Interviewer: The target is a LysM peptidoglycan-binding domain-containing protein from Actinoplanes, possibly just one domain of it, and the binder is a nanobody.

The target sequence: MKKGDTLTAIAKSQLGDGNRWPEIYLMNRGTIRNPNQIFPGQVLLLPPAQPTGPIPKLYTVKKGDTLSGIAKAKLGNANRWPEIFALNRDVITNPDRIITGQILVLPN

The starting design: DVQLQESGGGLVQAGGSLRLSCAASGSISRFYSVGWWRQAPGKEREFVARIFNDGGTDLADSVKGRFTISIDSAENTLALQMNRLKPEDTAVYYCFAIGYGVYWGQGTQVTVSS

The predicted pose of the binder on its target:
Amino acid sequence: MKKGDTLTAIAKSQLGDGNRWPEIYLMNRGTIRNPNQIFPGQVLLLPPAQPTGPIPKLYTVKKGDTLSGIAKAKLGNANRWPEIFALNRDVITNPDRIITGQILVLPN
Amino acid sequence: DVQLQESGGGLVQAGGSLRLSCAASGSISRFYSVGWWRQAPGKEREFVARIFNDGGTDLADSVKGRFTISIDSAENTLALQMNRLKPEDTAVYYCFAIGYGVYWGQGTQVTVSS
Repeated sequence: MKKGDTLTAIAKSQLGDGNRWPEIYLMNRGTIRNPNQIFPGQVLLLPPAQPTGPIPKLYTVKKGDTLSGIAKAKLGNANRWPEIFALNRDVITNPDRIITGQILVLPN
Repeated sequence: DVQLQESGGGLVQAGGSLRLSCAASGSISRFYSVGWWRQAPGKEREFVARIFNDGGTDLADSVKGRFTISIDSAENTLALQMNRLKPEDTAVYYCFAIGYGVYWGQGTQVTVSS
């Protein structure tokens, strides 16, 4: 199963670019906890048709990851882990305990 | 084209209050969540508070009971009411929003004198 498969199709048809599905995911994160759980008839907020900035970066937590390790690998600085924690406090209550498979939004 | 602009910062004595505002160029209802970060000299950025599009709120332990976050839908602004300010609250405060991207304001300085 491909993550965001339905959102990719919506991004392609509505925005002209299937790669913009993370924008749709973020706007609807309150009703889409899993990009693979899109229901028929679900109302989705859409971003502007014209891009307004870089496509948001999403990261799926892997076994053995820590926030500081992710910050080092993805942001180039382990000390930026508090930015990741703050952006994802809705799914992370303890910054020392992240769960494999969680989808995190990364700062640009 | 999303722009966030903070206002309301300034100098205040310990024990005092300030109210920060953040104006957004787009409708705040299009954001998943909006909130505030701060950064004190020599420290990393620190989460302060956020409000979600369903009305839920999340505040850092260091500010619970003293700060209140709210949205004024009519004015399309995010506010942070800061009461019983302490010198350790001195920082640049940044508005942020998560919507179809991650957006940041330019920051407003809050200085709390002892």

Numbering runs sequentially along each chain, with no antibody scheme. How does the design sit?

Designer: The structures and binding outcomes here are all computed, not measured. In the binder's CDR3, Y100 lies against target E23, M27, P47, P48 and T52, I98 against L26 and L87, and V102 against L87. Y32 in CDR1 hydrogen-bonds to target D90. From CDR2, R50, F52 and D58 reach target A86, D90 and R89 respectively. Framework residues W37, E44 and F47 cover the target's N79 to R89 stretch.

Interviewer: Take Y100V, which removes the ring from that patch around target M27 and P48. Is it predicted to be a stronger binder, weaker, or unchanged?

Designer: Weaker. The mutant has no reliable pose. Valine is probably too short to span the surface that tyrosine covers.

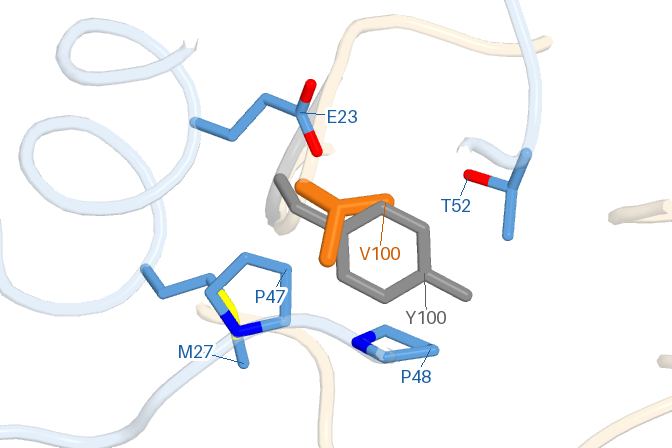
Y100V beside target E23, M27, P47, P48 and T52, with the old side chain gray, the new one orange and target residues blue. Only one of the repeated predictions is pictured each time, with dashes for its possible hydrogen bonds; the text goes by what most predictions agree on, which may be fewer bonds.

Interviewer: In Y32F/L59S, Y32 rests on target R29 and G30 and bonds to D90, while L59 in CDR2 grazes R89. What happens to the computed favourability of binding?

Designer: It goes down, and the placement becomes uncertain. Phenylalanine lacks a hydroxyl for D90, a plausible cause, though L59S may contribute.

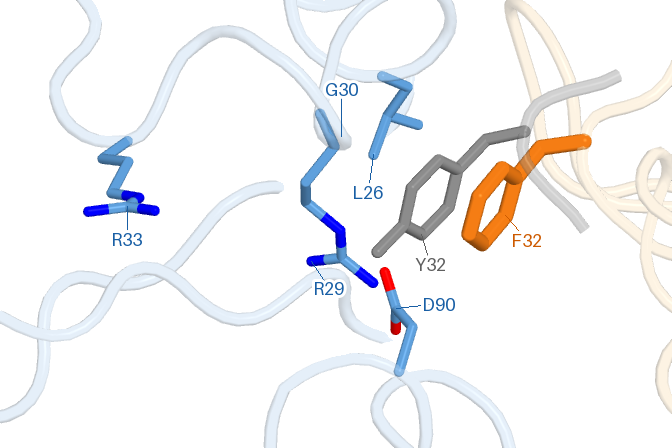
Y32F with target R29, G30 and D90.

Interviewer: S29F changes a CDR1 serine with no lasting target contact. Which way does predicted affinity shift?

Designer: Neither way, to speak of. Phenylalanine finds no steady partner either, so the starting design stays.

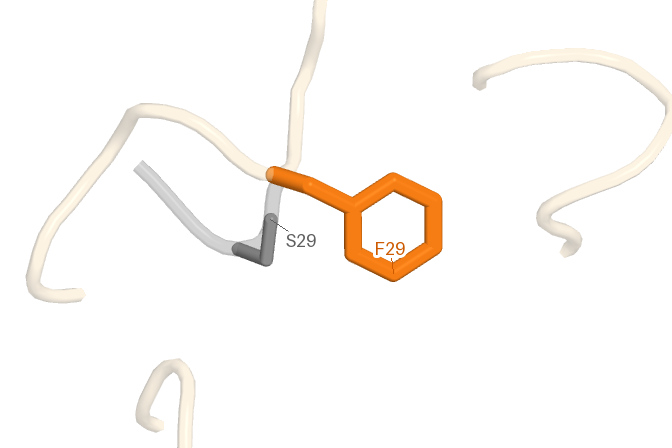
S29F, with no target residue near enough to draw.

Interviewer: Y32R/R50F replaces the tyrosine at target D90 and the arginine that bonds to the backbone of target A86. How does modelled binding change?

Designer: It gets a boost, making this the best design so far. R32 forms a salt bridge with D90 and leans on target M27 and R29, despite R29's like charge. F50 lies on A86 and R89. Charge pairing and ring packing could both help, and I can't separate them.

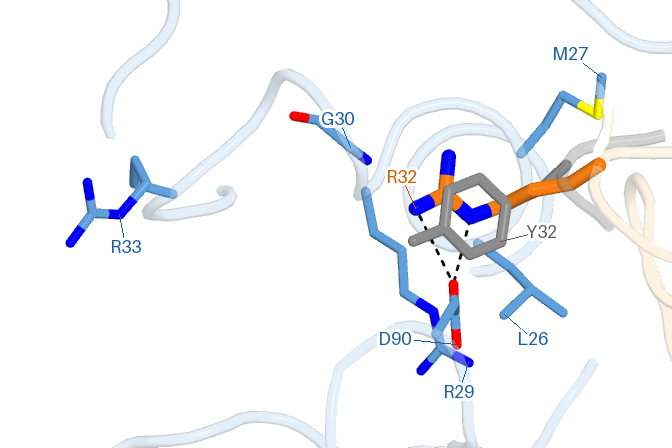
Y32R among target M27, R29, G30 and D90.

Interviewer: Suppose I'm considering ordering R30W, where the CDR1 arginine only brushes target M27. Is it expected to bind better or worse than the best design so far?

Designer: Worse. Tryptophan merely skims target M27 and L46, while binder R32 loses its packing on M27 and I98 loses L26. The ring seems to disturb its neighbours for little return.

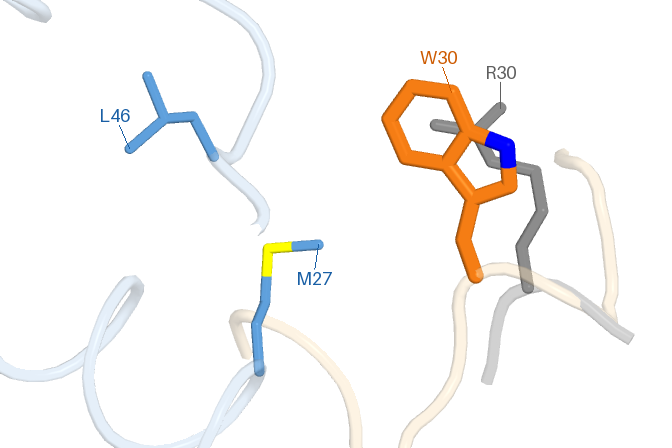
R30W near target M27 and L46.

Interviewer: D58H/G99Y alters the salt bridge to target R89 and a CDR3 glycine whose backbone bonds to that of target M27. Is binding predicted to be tighter?

Designer: No, weaker, with no dependable pose. Histidine gives up the negative charge, and tyrosine may crowd a close backbone approach. Either could be responsible.

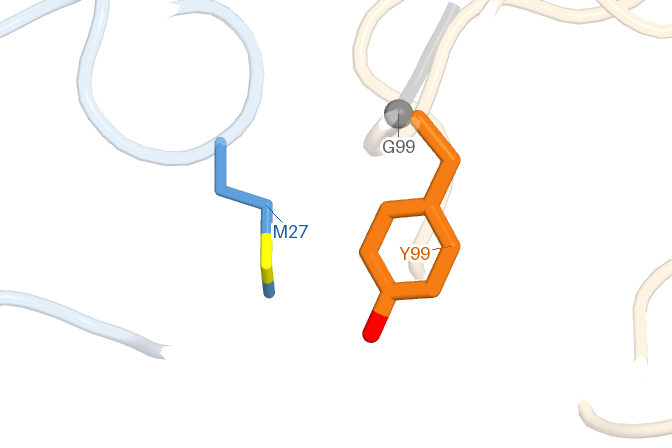
G99Y beside target M27.

Interviewer: R32L swaps the arginine that touches target M27 and R29 and pairs with D90. Stronger, weaker or unchanged in the prediction?

Designer: Much weaker, and the model cannot place it confidently. Leucine relieves the like charge near R29 but offers D90 nothing, which suggests that a polar partner for D90 matters more.

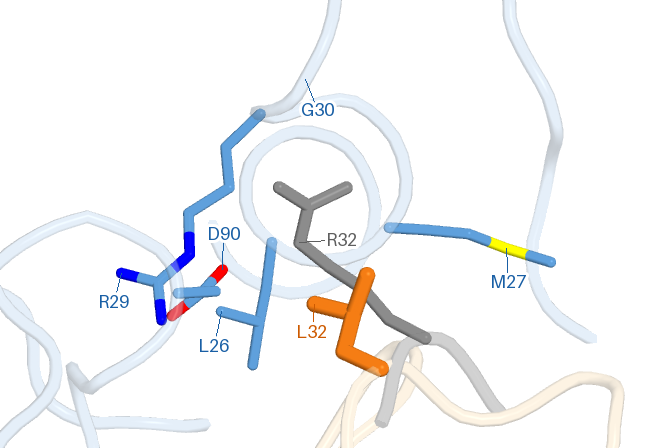
R32L with target M27, R29 and D90.

Interviewer: Y103H changes a CDR3 tyrosine that rests on target T52 and hydrogen-bonds to it. How is computed favourability affected?

Designer: It falls. Histidine makes no steady contact, and binder Y100 loses its hold on target L45 and L46. Y103 may help position the loop as well as reach T52.

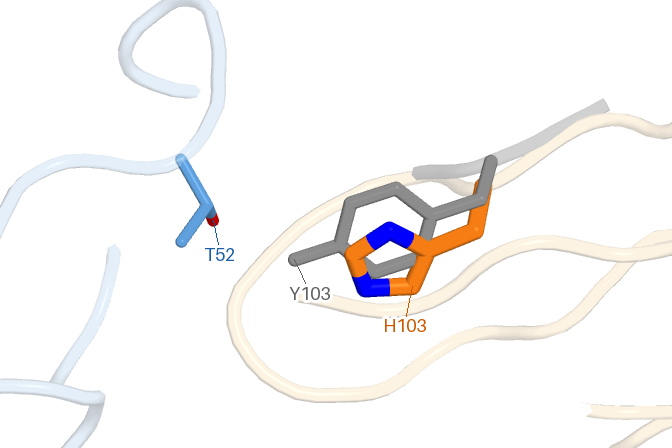
Y103H next to target T52.

Interviewer: Now Y100V on the best design so far, where Y100 covers target E23, M27 and L45 through P48, and bonds to the L46 backbone. Where does predicted affinity go?

Designer: Sharply downward, again without a credible pose. Valine can supply neither the broad packing nor the hydrogen bond, so this tyrosine looks like an anchor.

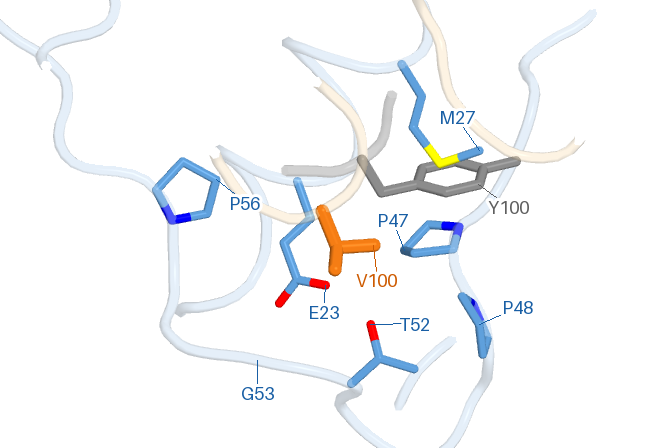
Y100V with target E23, M27, P47, P48 and T52.

Interviewer: R32Y/G99K replaces the arginine paired with target D90 and the glycine bonded to M27. What does that do to modelled binding?

Designer: It erodes it. Y32 hydrogen-bonds to D90, but K99 only grazes target L26 and M27, without the backbone bond. Binder Y100 also loses E23, L45 and its bond to L46. Lysine may displace CDR3, though the lost salt bridge could matter too.

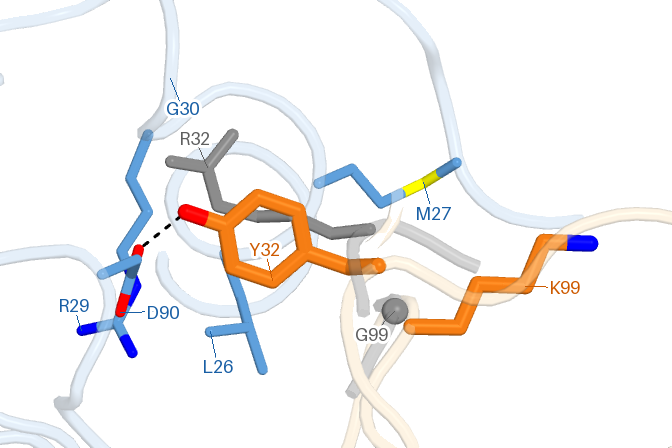
R32Y/G99K with target L26, M27, R29, G30 and D90.

Interviewer: Y103W puts a larger ring in place of the tyrosine on target T52. If I order it, should I expect better or worse binding?

Designer: Worse, by the prediction. Tryptophan has no stable contact, and binder Y100 bonds to T52 while letting go of L45 and L46. Since smaller and larger rings both fall short, tyrosine's shape and hydroxyl probably suit this spot.

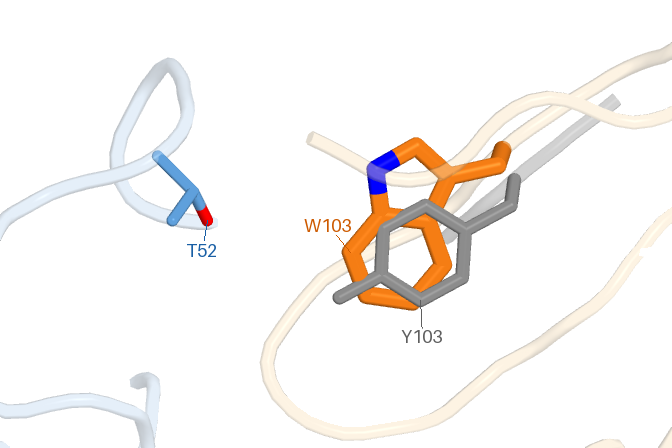
Y103W next to target T52.

Interviewer: G101S adds a side chain to a CDR3 glycine that lightly touches target L26 and P56. Does the model have it binding more tightly?

Designer: Yes, and it becomes the best design so far. Serine nestles against target G53 and hydrogen-bonds to the P54 backbone. A small polar group seems well suited to the exposed backbone of that loop.

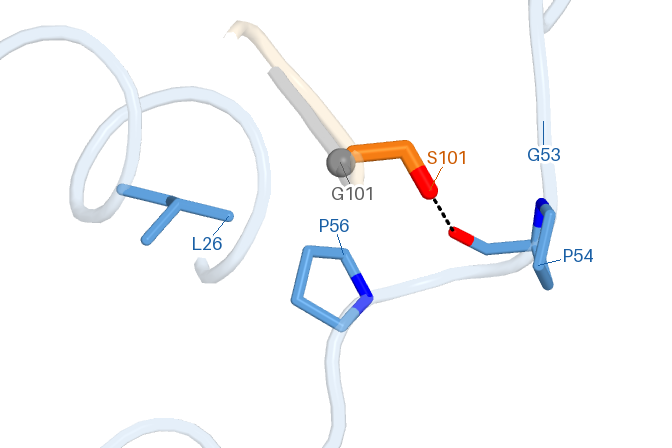
G101S with target L26, G53, P54 and P56.

Interviewer: In R30W/F52L, R30 brushes target M27 and F52 lies on R89 and D90. Which predicted bin: stronger, weaker or no change?

Designer: Stronger, so both edits carry forward. W30 now settles on target P48 and T52, and proline is a good partner for an aromatic ring. L52 hardly reaches D90, while binder F50 gains D90 and leaves A86. R30W alone lowered predicted binding earlier, so the difference may come from L52, S101 or both.

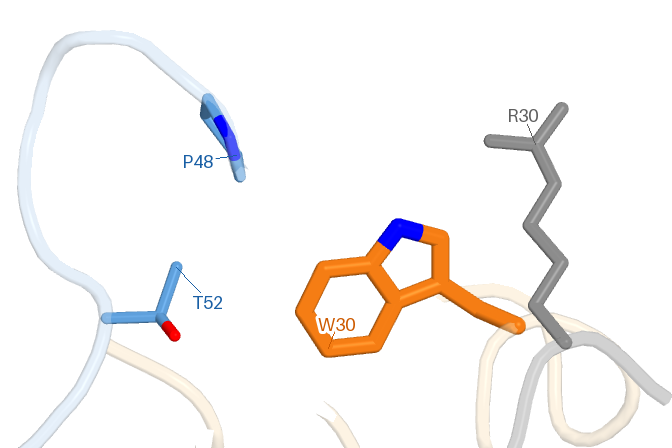
R30W beside target P48 and T52.

Interviewer: R32F/F50R changes the arginine on target M27 and D90, and the ring on R89 and D90. How does computed favourability respond?

Designer: It drops steeply, leaving no trustworthy pose. Phenylalanine, like leucine at 32, cannot bond to D90, and R50 puts a positive charge where the ring met R89. Their shares of the loss are unclear.

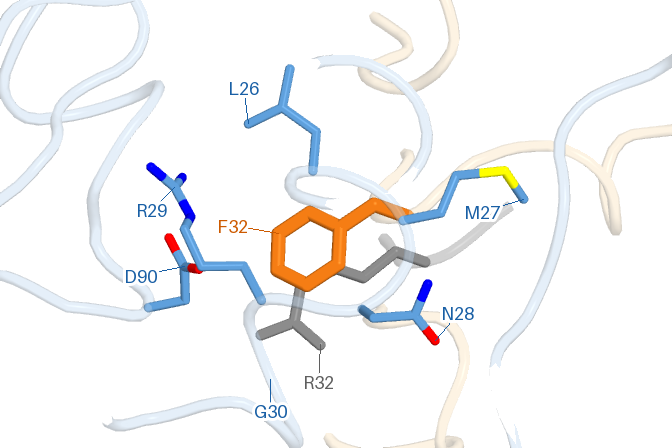
R32F with target M27, R29 and D90.

Interviewer: I98E replaces the isoleucine against target L26 and L87. In which direction does predicted affinity move?

Designer: Far downward, with no settled placement. Burying a carboxylate against leucines is likely to be costly.

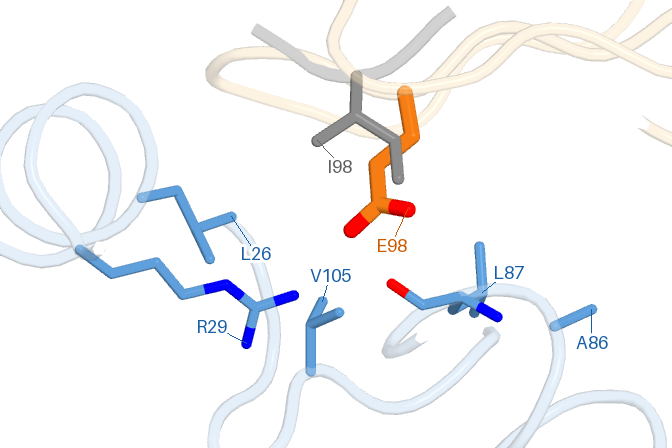
I98E with target L26, R29, A86 and L87.

Interviewer: V102I enlarges a valine that by now only skims target L26, L87 and V105. What is the modelled effect on binding?

Designer: It strengthens binding, and this is now the best design so far. Isoleucine sits firmly on L87. Its extra carbon probably closes a small hydrophobic gap.

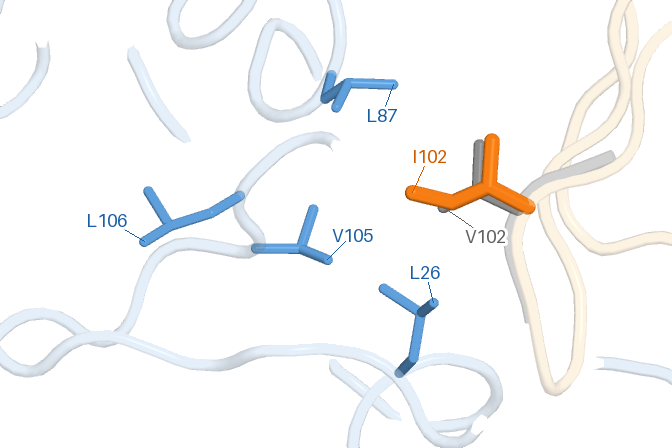
V102I with target L26, L87, V105 and L106.

Interviewer: L52Y/I98Y changes the leucine grazing target D90 and the isoleucine on L26 and L87. For an order, is it predicted to be better or worse?

Designer: Far worse, and no convincing pose emerges. Position 52 has accommodated a ring before, so I suspect crowding at 98, but the pair doesn't isolate that.

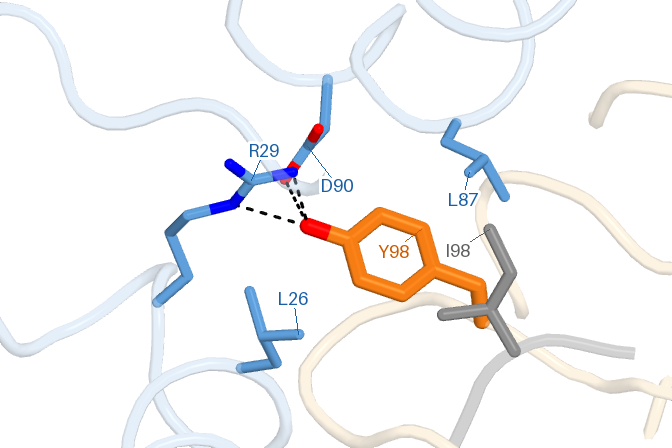
I98Y with target L26, R29, L87 and D90.

Interviewer: Which design is best overall?

Designer: The one carrying R30W/Y32R/R50F/F52L/G101S/V102I. It is predicted to bind far better than the start, with a confidently modelled interface.

Its sequence: DVQLQESGGGLVQAGGSLRLSCAASGSISWFRSVGWWRQAPGKEREFVAFILNDGGTDLADSVKGRFTISIDSAENTLALQMNRLKPEDTAVYYCFAIGYSIYWGQGTQVTVSS

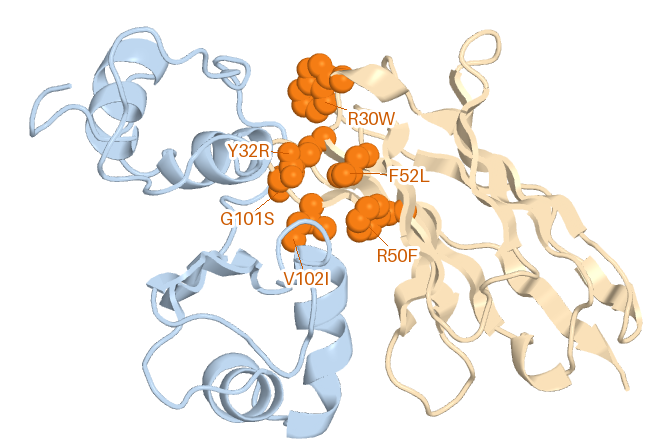
The final complex, with the target pale blue, the binder pale orange and the side chains that differ from the start as orange spheres.

Interviewer: What does this target want from a binder?

Designer: The predictions favor a closely fitted CDR3. That means tyrosine at 100, covering target M27 and L45 through P48, and tyrosine at 103, bonding to T52. Isoleucines at 98 and 102 suit the hydrophobic patch around target L87, and serine at 101 suits the P54 backbone. Glycine at 99 looks worth keeping for its close approach to M27, though it was only changed alongside other edits.

Target D90 favors a polar partner at binder 32, with arginine in the best design. F50 and D58 meet target R89, and W30 reaches P48 in the company of L52 and S101, but the support for these comes from combined edits. Framework W37 and F47 lie on target A86 and its neighbours, and remain untested.

The predictions argue against a nonpolar residue at 32, a negative charge and possibly a bulky ring at 98, a short side chain at 100, and histidine or tryptophan at 103.